# Fitting a minibinder to a Sphingomonas DUF6916 protein

A phenylalanine in a loop of the target, a DUF6916 family protein from Sphingomonas, nestles between helices of an 87-residue minibinder. Structures and outcomes here are all computer predictions, with no assay behind them.

Target sequence: MSVAGLVREDFAVHVGSVFTLLGEEGTTMPLTLVEAEPARGGGFAGRAPFALLFRSTVQQVVPQGLYQLEHPVMGLLDIGFVPVARTAAGVEYEAVFN

Starting binder: STISLEELMKLTVELYLKHKGSIKKAYDELPEVTKNIDLSGLKPPTEEEMVAVFKEYGLSPKQQEDAAYVINTFLNIEEKKNRQQNQ

In silico complex, binder last:
């Protein structure tokens, strides 16, 4: 499913759930969706901009890029994100939708 | 060498169509084809600028949403790389 037409509310109902990052050679990393908040910006085609915050307990930082995430309800999504914080508890990533 | 914003958007649309509507494949090829191009002067496009390019290619509304997502995601991620590298 393409993420380009999704709105903040599509993700907001899944805050607290796990999106699985699908890496190379069958590797995976769980990302918990912790926030889905409005953002500033112009949007496109009437969609209001928003940002998602994901949190992982894995200490190795995934570099910024566009990745395949799998969710049991939303299916397979191509989401671009950037690491924005690293703590002893793990790493946080932000995905911006304009 | 450099690229105009219009040229980058056209390149993105062409990659999207080449990959038969795959956002992931279009995005993955962008860094490779732009690796020798200085992107630091580009500003995010307005919706009007994007639609003008999309109209030239006859994109459907869904294709326009997909292409806009790839363009904006690529430029956002490239902007963050430039800040982190600190010139």
């Amino acid at each position: 499913m393409s993420v380009a037409g999704l709105v903040r509310e599509d993700f907001a109902v899944h805050v607290g759930s796990v999106f699985t990052l699908l890496g190379e050679e069958g590797t995976t990393m769980p990302l918990t969706l912790v926030e889905a908040e409005p953002a500033r910006g112009g949007g496109f085609a009437g969609r209001a901009p928003f940002a998602l915050l994901f949190r992982s307990t894995v200490q190795q930082v995934v570099p910024q890029g566009l990745y395949q995430l799998e969710h049991p309800v939303m299916g397979l999504l191509d989401i671009g994100f950037v690491p924005v914080a690293r703590t002893a508890a793990g790493v946080e990533y932000e995905a911006v939708f304009n | 060498s450099t690229i105009s914003l219009e040229e980058l958007m056209k390149l993105t649309v062409e990659l999207y169509l080449k990959h038969k509507g795959s956002i992931k494949k279009a995005y993955d090829e962008l860094p490779e084809v732009t690796k020798n191009i200085d992107l630091s002067g580009l500003k995010p496009p307005t919706e009007e600028e994007m639609v003008a390019v999309f109209k030239e290619y006859g994109l459907s509304p869904k294709q326009q949403e997909d292409a806009a997502y790839v363009i904006n995601t690529f430029l956002n991620i490239e902007e963050k790389k430039n800040r982190q590298q600190n010139q």

The phenylalanine is target F44, surrounded by binder helices 3 and 4. Helix 4 also runs along the target's strands, while helix 2 covers target L66. Each trial alters the template, meaning the best design so far, and is judged against it. Changes always refer to binder positions.

## Helix 4 and the binder's loops

Q: Trial 1 changes E to L at position 65, which touches target A4 and F44, and Q to Y at position 85, which has no stable contact. Does predicted affinity improve?

A: Yes, it improves, and both changes enter the template. L65 keeps the same partners, Y85 reaches target V61, P83 and V84, and binder I23 meets target L66. Leucine probably suits its nonpolar neighbors better than a charge does, and tyrosine covers more surface, but their shares cannot be separated.

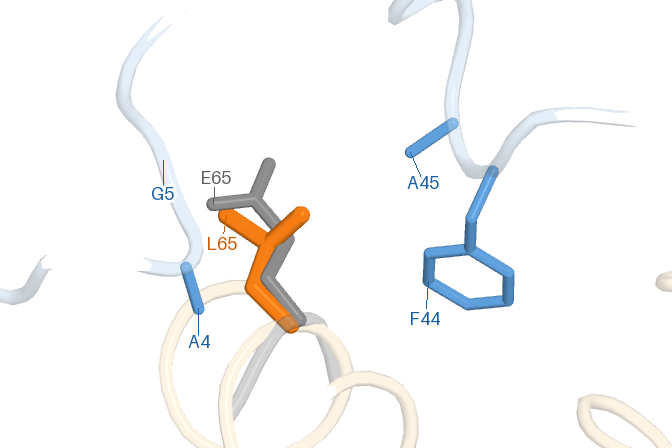
E to L at position 65 near target A4, F44 and A45, with the old side chain gray, the new one orange and target residues blue. Only one of the repeated predictions is pictured each time, with dashes for its possible hydrogen bonds; the text goes by what most predictions agree on, which may be fewer bonds.

Q: Trial 2 changes S to N at position 22, a loop site with no lasting target contact. Is predicted binding up, down or flat?

A: Down, so S22 stays. N22 makes no stable contact either, and binder N76 and I77 actually gain some. The contacts do not explain the drop.

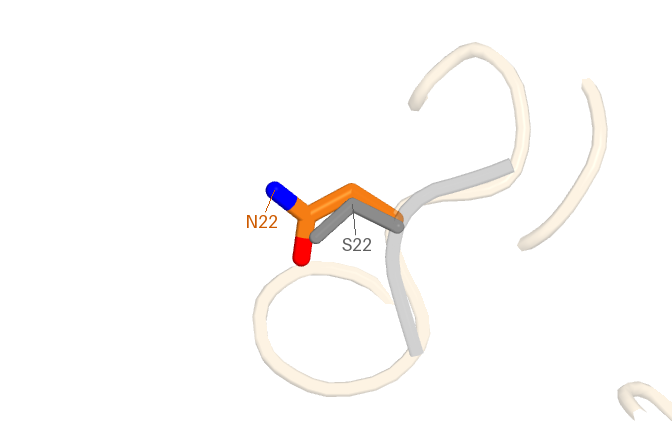
S to N at position 22, with no target residue close enough to draw.

Q: Trial 3 changes P to L at position 44, which has no stable contact, and D to E at position 66, which hydrogen-bonds to target S2. Does this reduce predicted binding?

A: No, it increases it, and both changes are kept. E66 retains the bond and lies against target S2 and A4, while L44 grazes target N98. Binder N76 gains a hydrogen bond to N98, and L65 loses target A4. Glutamate's extra reach may help, though it is not tested alone.

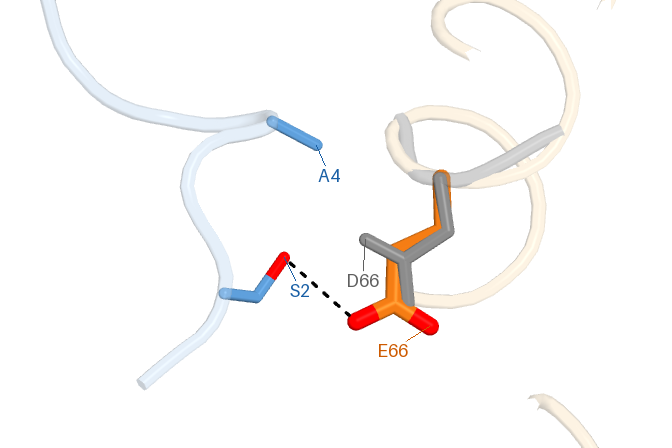
D to E at position 66, beside target S2 and A4.

Q: Trial 4 changes D to N at position 28, which brushes target L66, and N to M at position 76, which touches target V96 and hydrogen-bonds to N98. Could this weaken the modelled interaction?

A: Yes, it likely does, and the template stands. N28 still brushes L66. M76 touches V96 and N98 without the hydrogen bond, and binder K24 loses its bond to the L66 backbone. Either polar loss could matter.

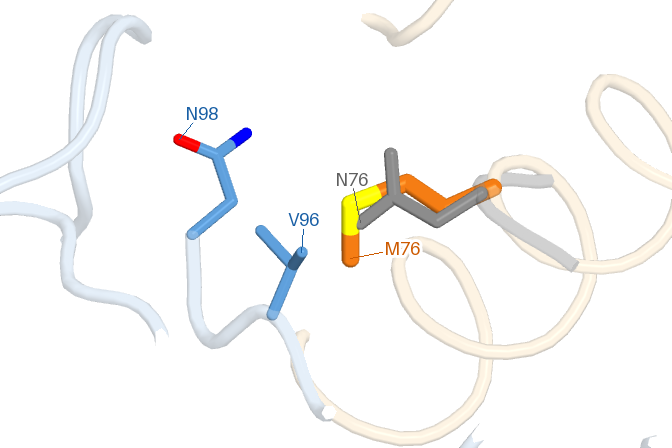
N to M at position 76, beside target V96 and N98.

Q: Trial 5 changes T to K at position 2, which has no stable target contact. Would the binder be expected to bind any differently?

A: No, essentially no differently, so T2 remains. K2 finds no partner, and its charge is probably too remote to matter.

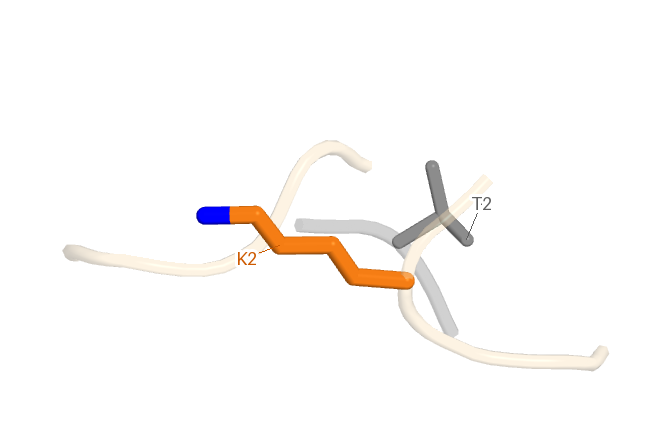
T to K at position 2, with no target residue within drawing range.

## Around target F44 and the neighboring strands

Q: Trial 6 changes Y to M at position 27, which rests on target L66, and E to W at position 47, which touches target F44 and hydrogen-bonds to the A45 backbone. Does predicted affinity improve?

A: No, it drops sharply, and neither change is kept. The model finds no reliable arrangement of the complex, so new contacts cannot be read. Tryptophan may crowd the F44 loop, or helix 2 may need its aromatic ring.

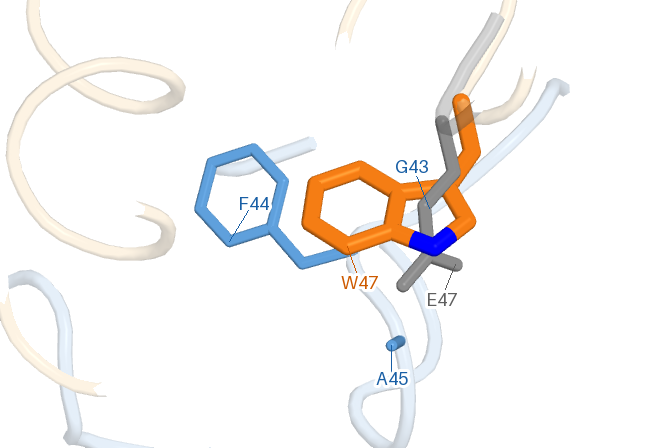
E to W at position 47, near target G43, F44 and A45.

Q: Trial 7 changes L to I at position 65, against target F44, and N to S at position 72, against target N98. Is predicted binding up, down or flat?

A: Far down, and the template stands. I65 touches target A4, F44 and A45, and S72 still meets N98. However, binder E66 no longer lies against target S2, and Y69 loses target A4. Isoleucine's branch near the backbone, or the smaller serine, may shift how helix 4 sits.

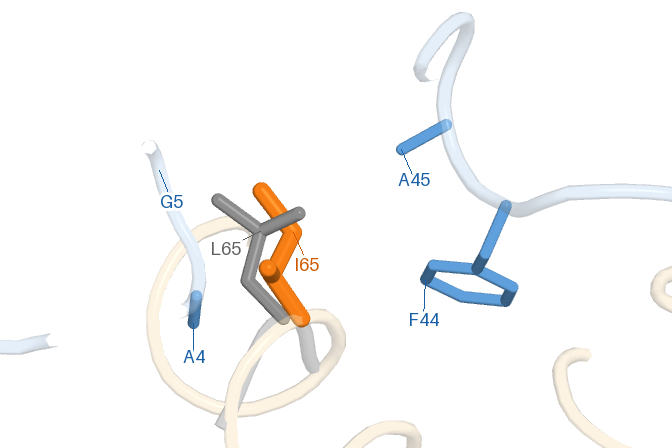
L to I at position 65, near target A4, F44 and A45.

Q: Trial 8 changes Y to H at position 69 and K to R at position 81. Y69 touches target V3, A4 and F97 and hydrogen-bonds to the backbone of D78 and G80, while K81 grazes target Q64. Does this reduce predicted binding?

A: Yes, greatly, so both changes are dropped. H69 keeps V3, F97 and the D78 bond but loses A4 and the G80 bond, and R81 still only grazes Q64. Contacts gained elsewhere do not compensate. The shorter histidine may be unable to span tyrosine's site.

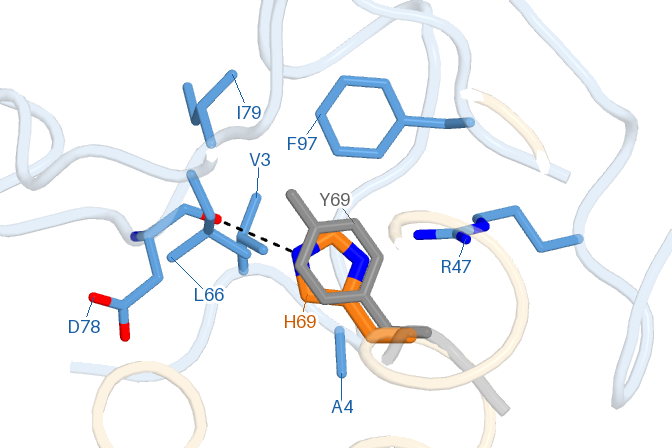
Y to H at position 69, among target V3, A4, D78 and F97.

Q: Trial 9 changes P to V at position 31, in helix 2 with no lasting target contact. Could this weaken the modelled interaction?

A: Unlikely; it should strengthen it, and V31 joins the template. Valine makes no stable contact either, so the interface offers no explanation. Replacing proline might let the helix settle differently.

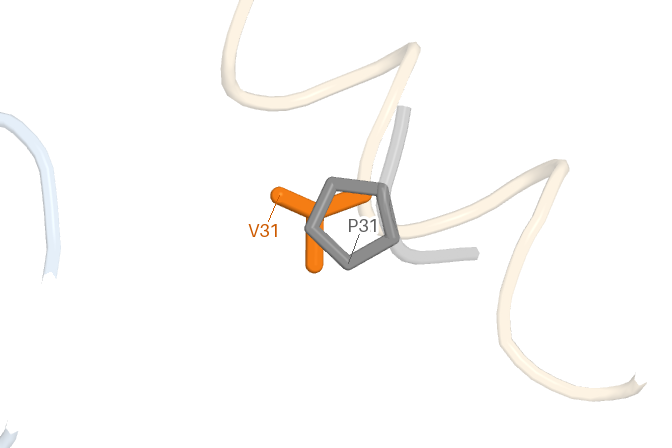
P to V at position 31, with no target residue near enough to show.

Q: Trial 10 changes S to N at position 22, which has no stable contact, and T to A at position 73, which skims target L66 and G80. Would the binder be expected to bind any differently?

A: Yes, more weakly, and the template stands. Neither new residue holds a contact. N22 was already unfavorable alone, so the loss cannot be pinned on alanine.

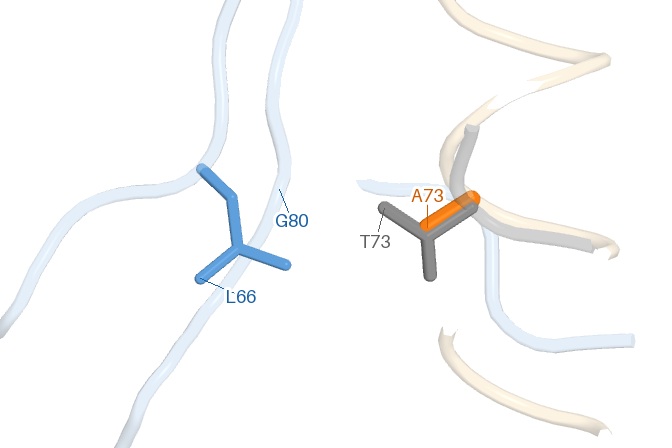
T to A at position 73, near target L66 and G80.

Q: Trial 11 changes L to E at position 44, which grazes target N98, and Y to F at position 69, which touches target V3, A4 and F97 and bonds to the D78 and G80 backbone. Does predicted affinity improve?

A: No, it falls steeply, and neither change is kept. E44 only brushes the target. F69 keeps the nonpolar contacts and adds target L66, but has no hydroxyl for the backbone bonds. Binder I23, Y27 and N76 also lose contacts. Together with trial 8, this suggests that tyrosine's length and hydroxyl both matter, though each trial includes another change.

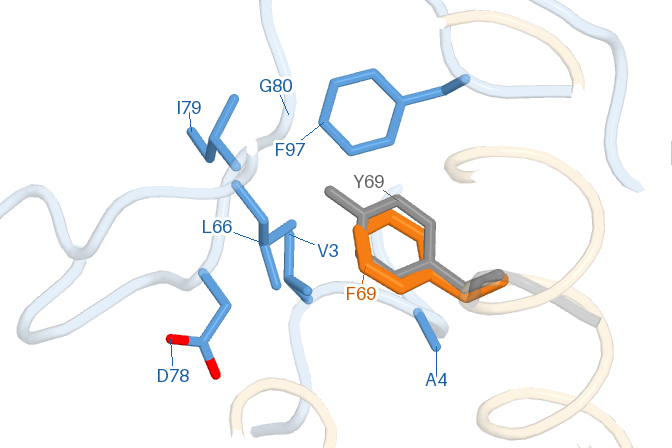
Y to F at position 69, among target V3, A4, D78, G80 and F97.

Q: Trial 12 changes E to K at position 47, which touches target F44 and bonds to the A45 backbone, and I to M at position 77, which covers target Q64, G65, G80 and V82. Is predicted binding up, down or flat?

A: Far down, so the template stands. K47 keeps F44 but loses the bond, plausibly because lysine cannot accept one. M77 gives up G65 and V82 for target F81 and a backbone bond to Q64, while binder Y85 loses target P83. Either change could be responsible.

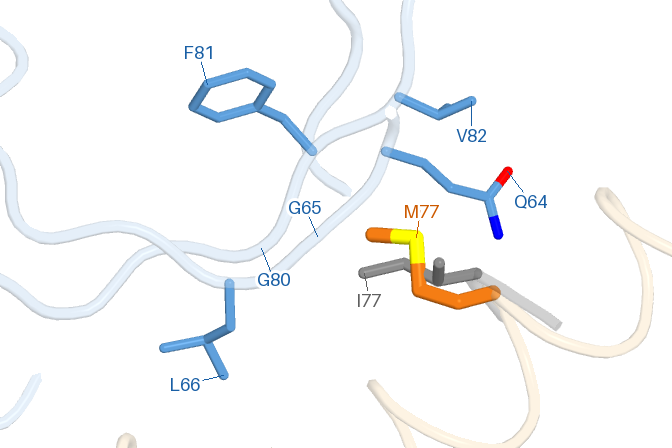
I to M at position 77, near target Q64, G65, G80, F81 and V82.

Q: Trial 13 changes E to Q at position 47 and Q to V at position 64. Both old residues touch target F44, and E47 also bonds to the target A45 backbone. Does this reduce predicted binding?

A: Yes, it does, and both changes are dropped. Q47 preserves glutamate's contacts, but V64 loses F44, as do binder V51 and F54. Binder Y69 also loses target A4. The shorter valine may open the pocket, although losing the charge at 47 could contribute.

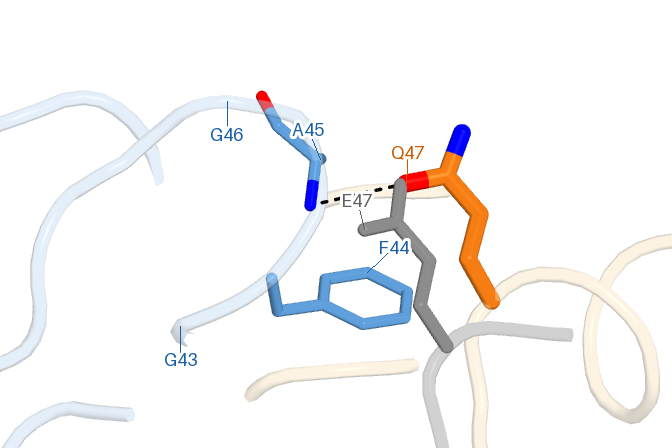
E to Q at position 47, beside target G43, F44, A45 and G46.

## The target's L66 patch and the rim of the F44 pocket

Q: Trial 14 changes I to R at position 23, which touches target L66 and D78, and L to E at position 44, which grazes target N98. Could this weaken the modelled interaction?

A: Yes, it likely does, and the template stands. R23 forms a salt bridge with D78 and E44 hydrogen-bonds to N98, but position 23 leaves L66 and binder E66 loses target A4. Exposed polar pairs compete with water and may not repay lost nonpolar contact.

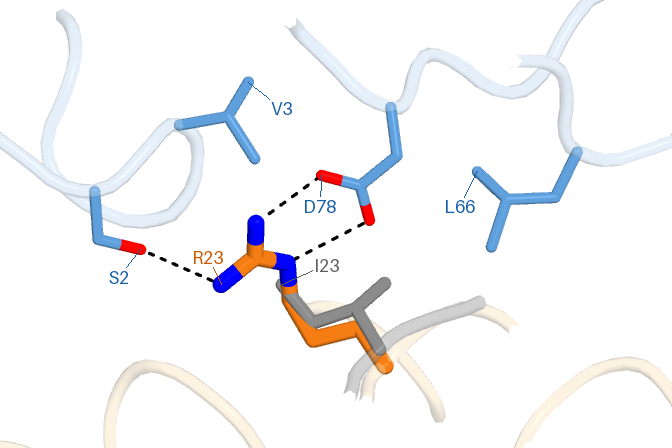
I to R at position 23, near target L66 and D78.

Q: Trial 15 changes V to I at position 51, which lies against target F44. Would the binder be expected to bind any differently?

A: No, essentially no differently, so V51 remains. I51 touches the same ring, suggesting room for a slightly larger branched side chain but no reward for it.

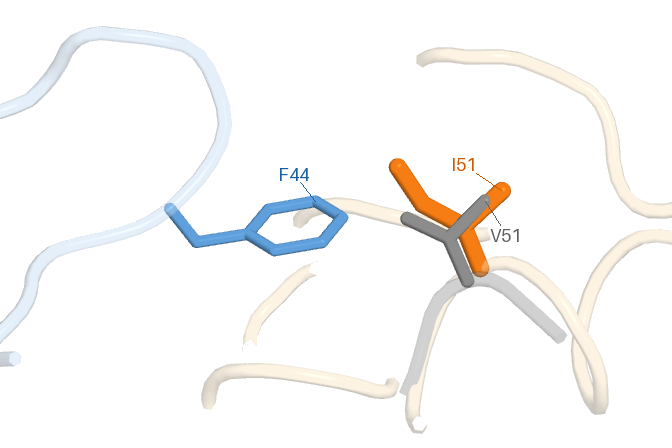
V to I at position 51, beside target F44.

Q: Trial 16 changes K to Y at position 24, which rests on target L66 and bonds to its backbone, and K to T at position 81, whose backbone bonds to target Q64. Does predicted affinity improve?

A: No, it drops sharply, and neither change is kept. Y24 touches target L66 and Q68 but lacks the backbone bond. T81 still bonds to Q64, while binder Y85 loses target P83. The missing lysine bond is a plausible cause, though it is not isolated.

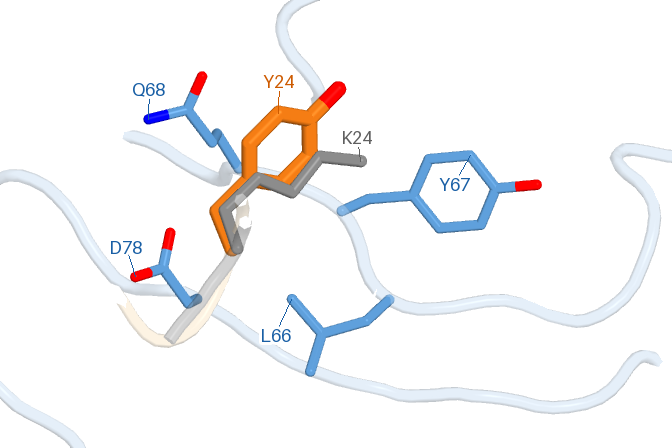
K to Y at position 24, near target L66, Y67 and Q68.

Q: Trial 17 changes K to R at position 20, a loop site with no stable target contact. Is predicted binding up, down or flat?

A: Flat, so K20 remains. R20 keeps the charge and likewise finds no partner. A new backbone bond from binder I77 to target Q64 brings no evident benefit.

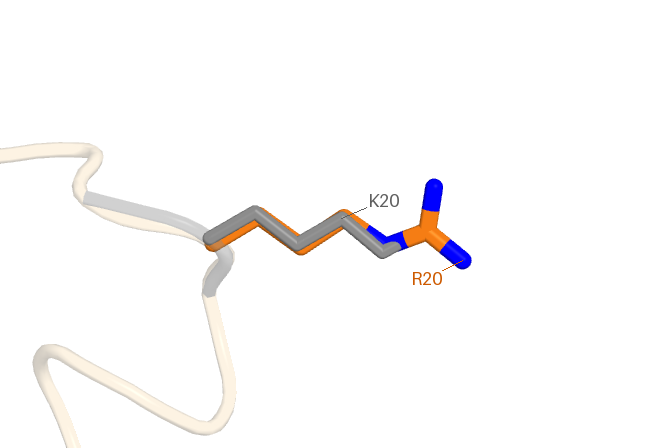
K to R at position 20, with no target residue close enough to draw.

## What this target wants

The best design is the template from trial 9, carrying V31, L44, L65, E66 and Y85. It is predicted to bind far better than the start, with a confidently modelled interface.

Final binder: STISLEELMKLTVELYLKHKGSIKKAYDELVEVTKNIDLSGLKLPTEEEMVAVFKEYGLSPKQQLEAAYVINTFLNIEEKKNRQYNQ

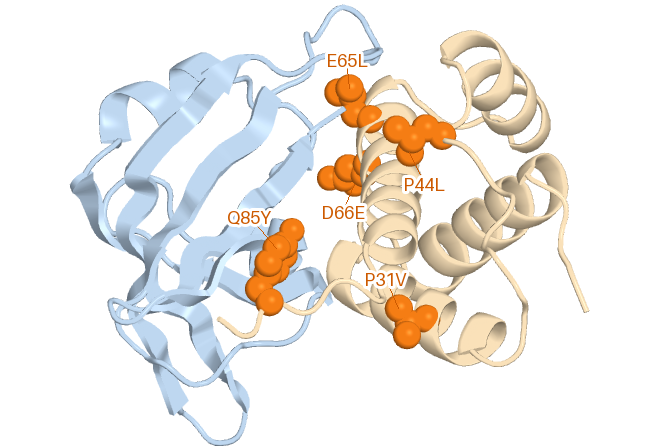
The whole final complex, with the target pale blue, the binder pale orange and side chains that differ from the start as orange spheres.

The predictions favor a largely nonpolar pocket for target F44, built from binder M50, V51, F54, L65 and A68 and edged by the longer polar side chains E47 and Q64. Isoleucine serves as well as valine at 51.

Along helix 4, they favor tyrosine at 69, which combines ring contacts with bonds to the target backbone. They also favor glutamate at 66 for target S2, asparagines at 72 and 76 for target N98, and isoleucine at 77 against the strands. Binder K80 pairs with target E94, and Y85 covers target P83 through R86. Target L66 is best met by binder I23, Y27 and a hydrogen-bonding K24. Away from the interface, valine is preferred to proline at 31, and serine to asparagine at 22.

Most of these preferences come from paired changes and remain tentative. On that evidence, the predictions advise against giving up hydrogen bonds to the target backbone, shortening side chains around target F44, or trading nonpolar contact for an exposed salt bridge.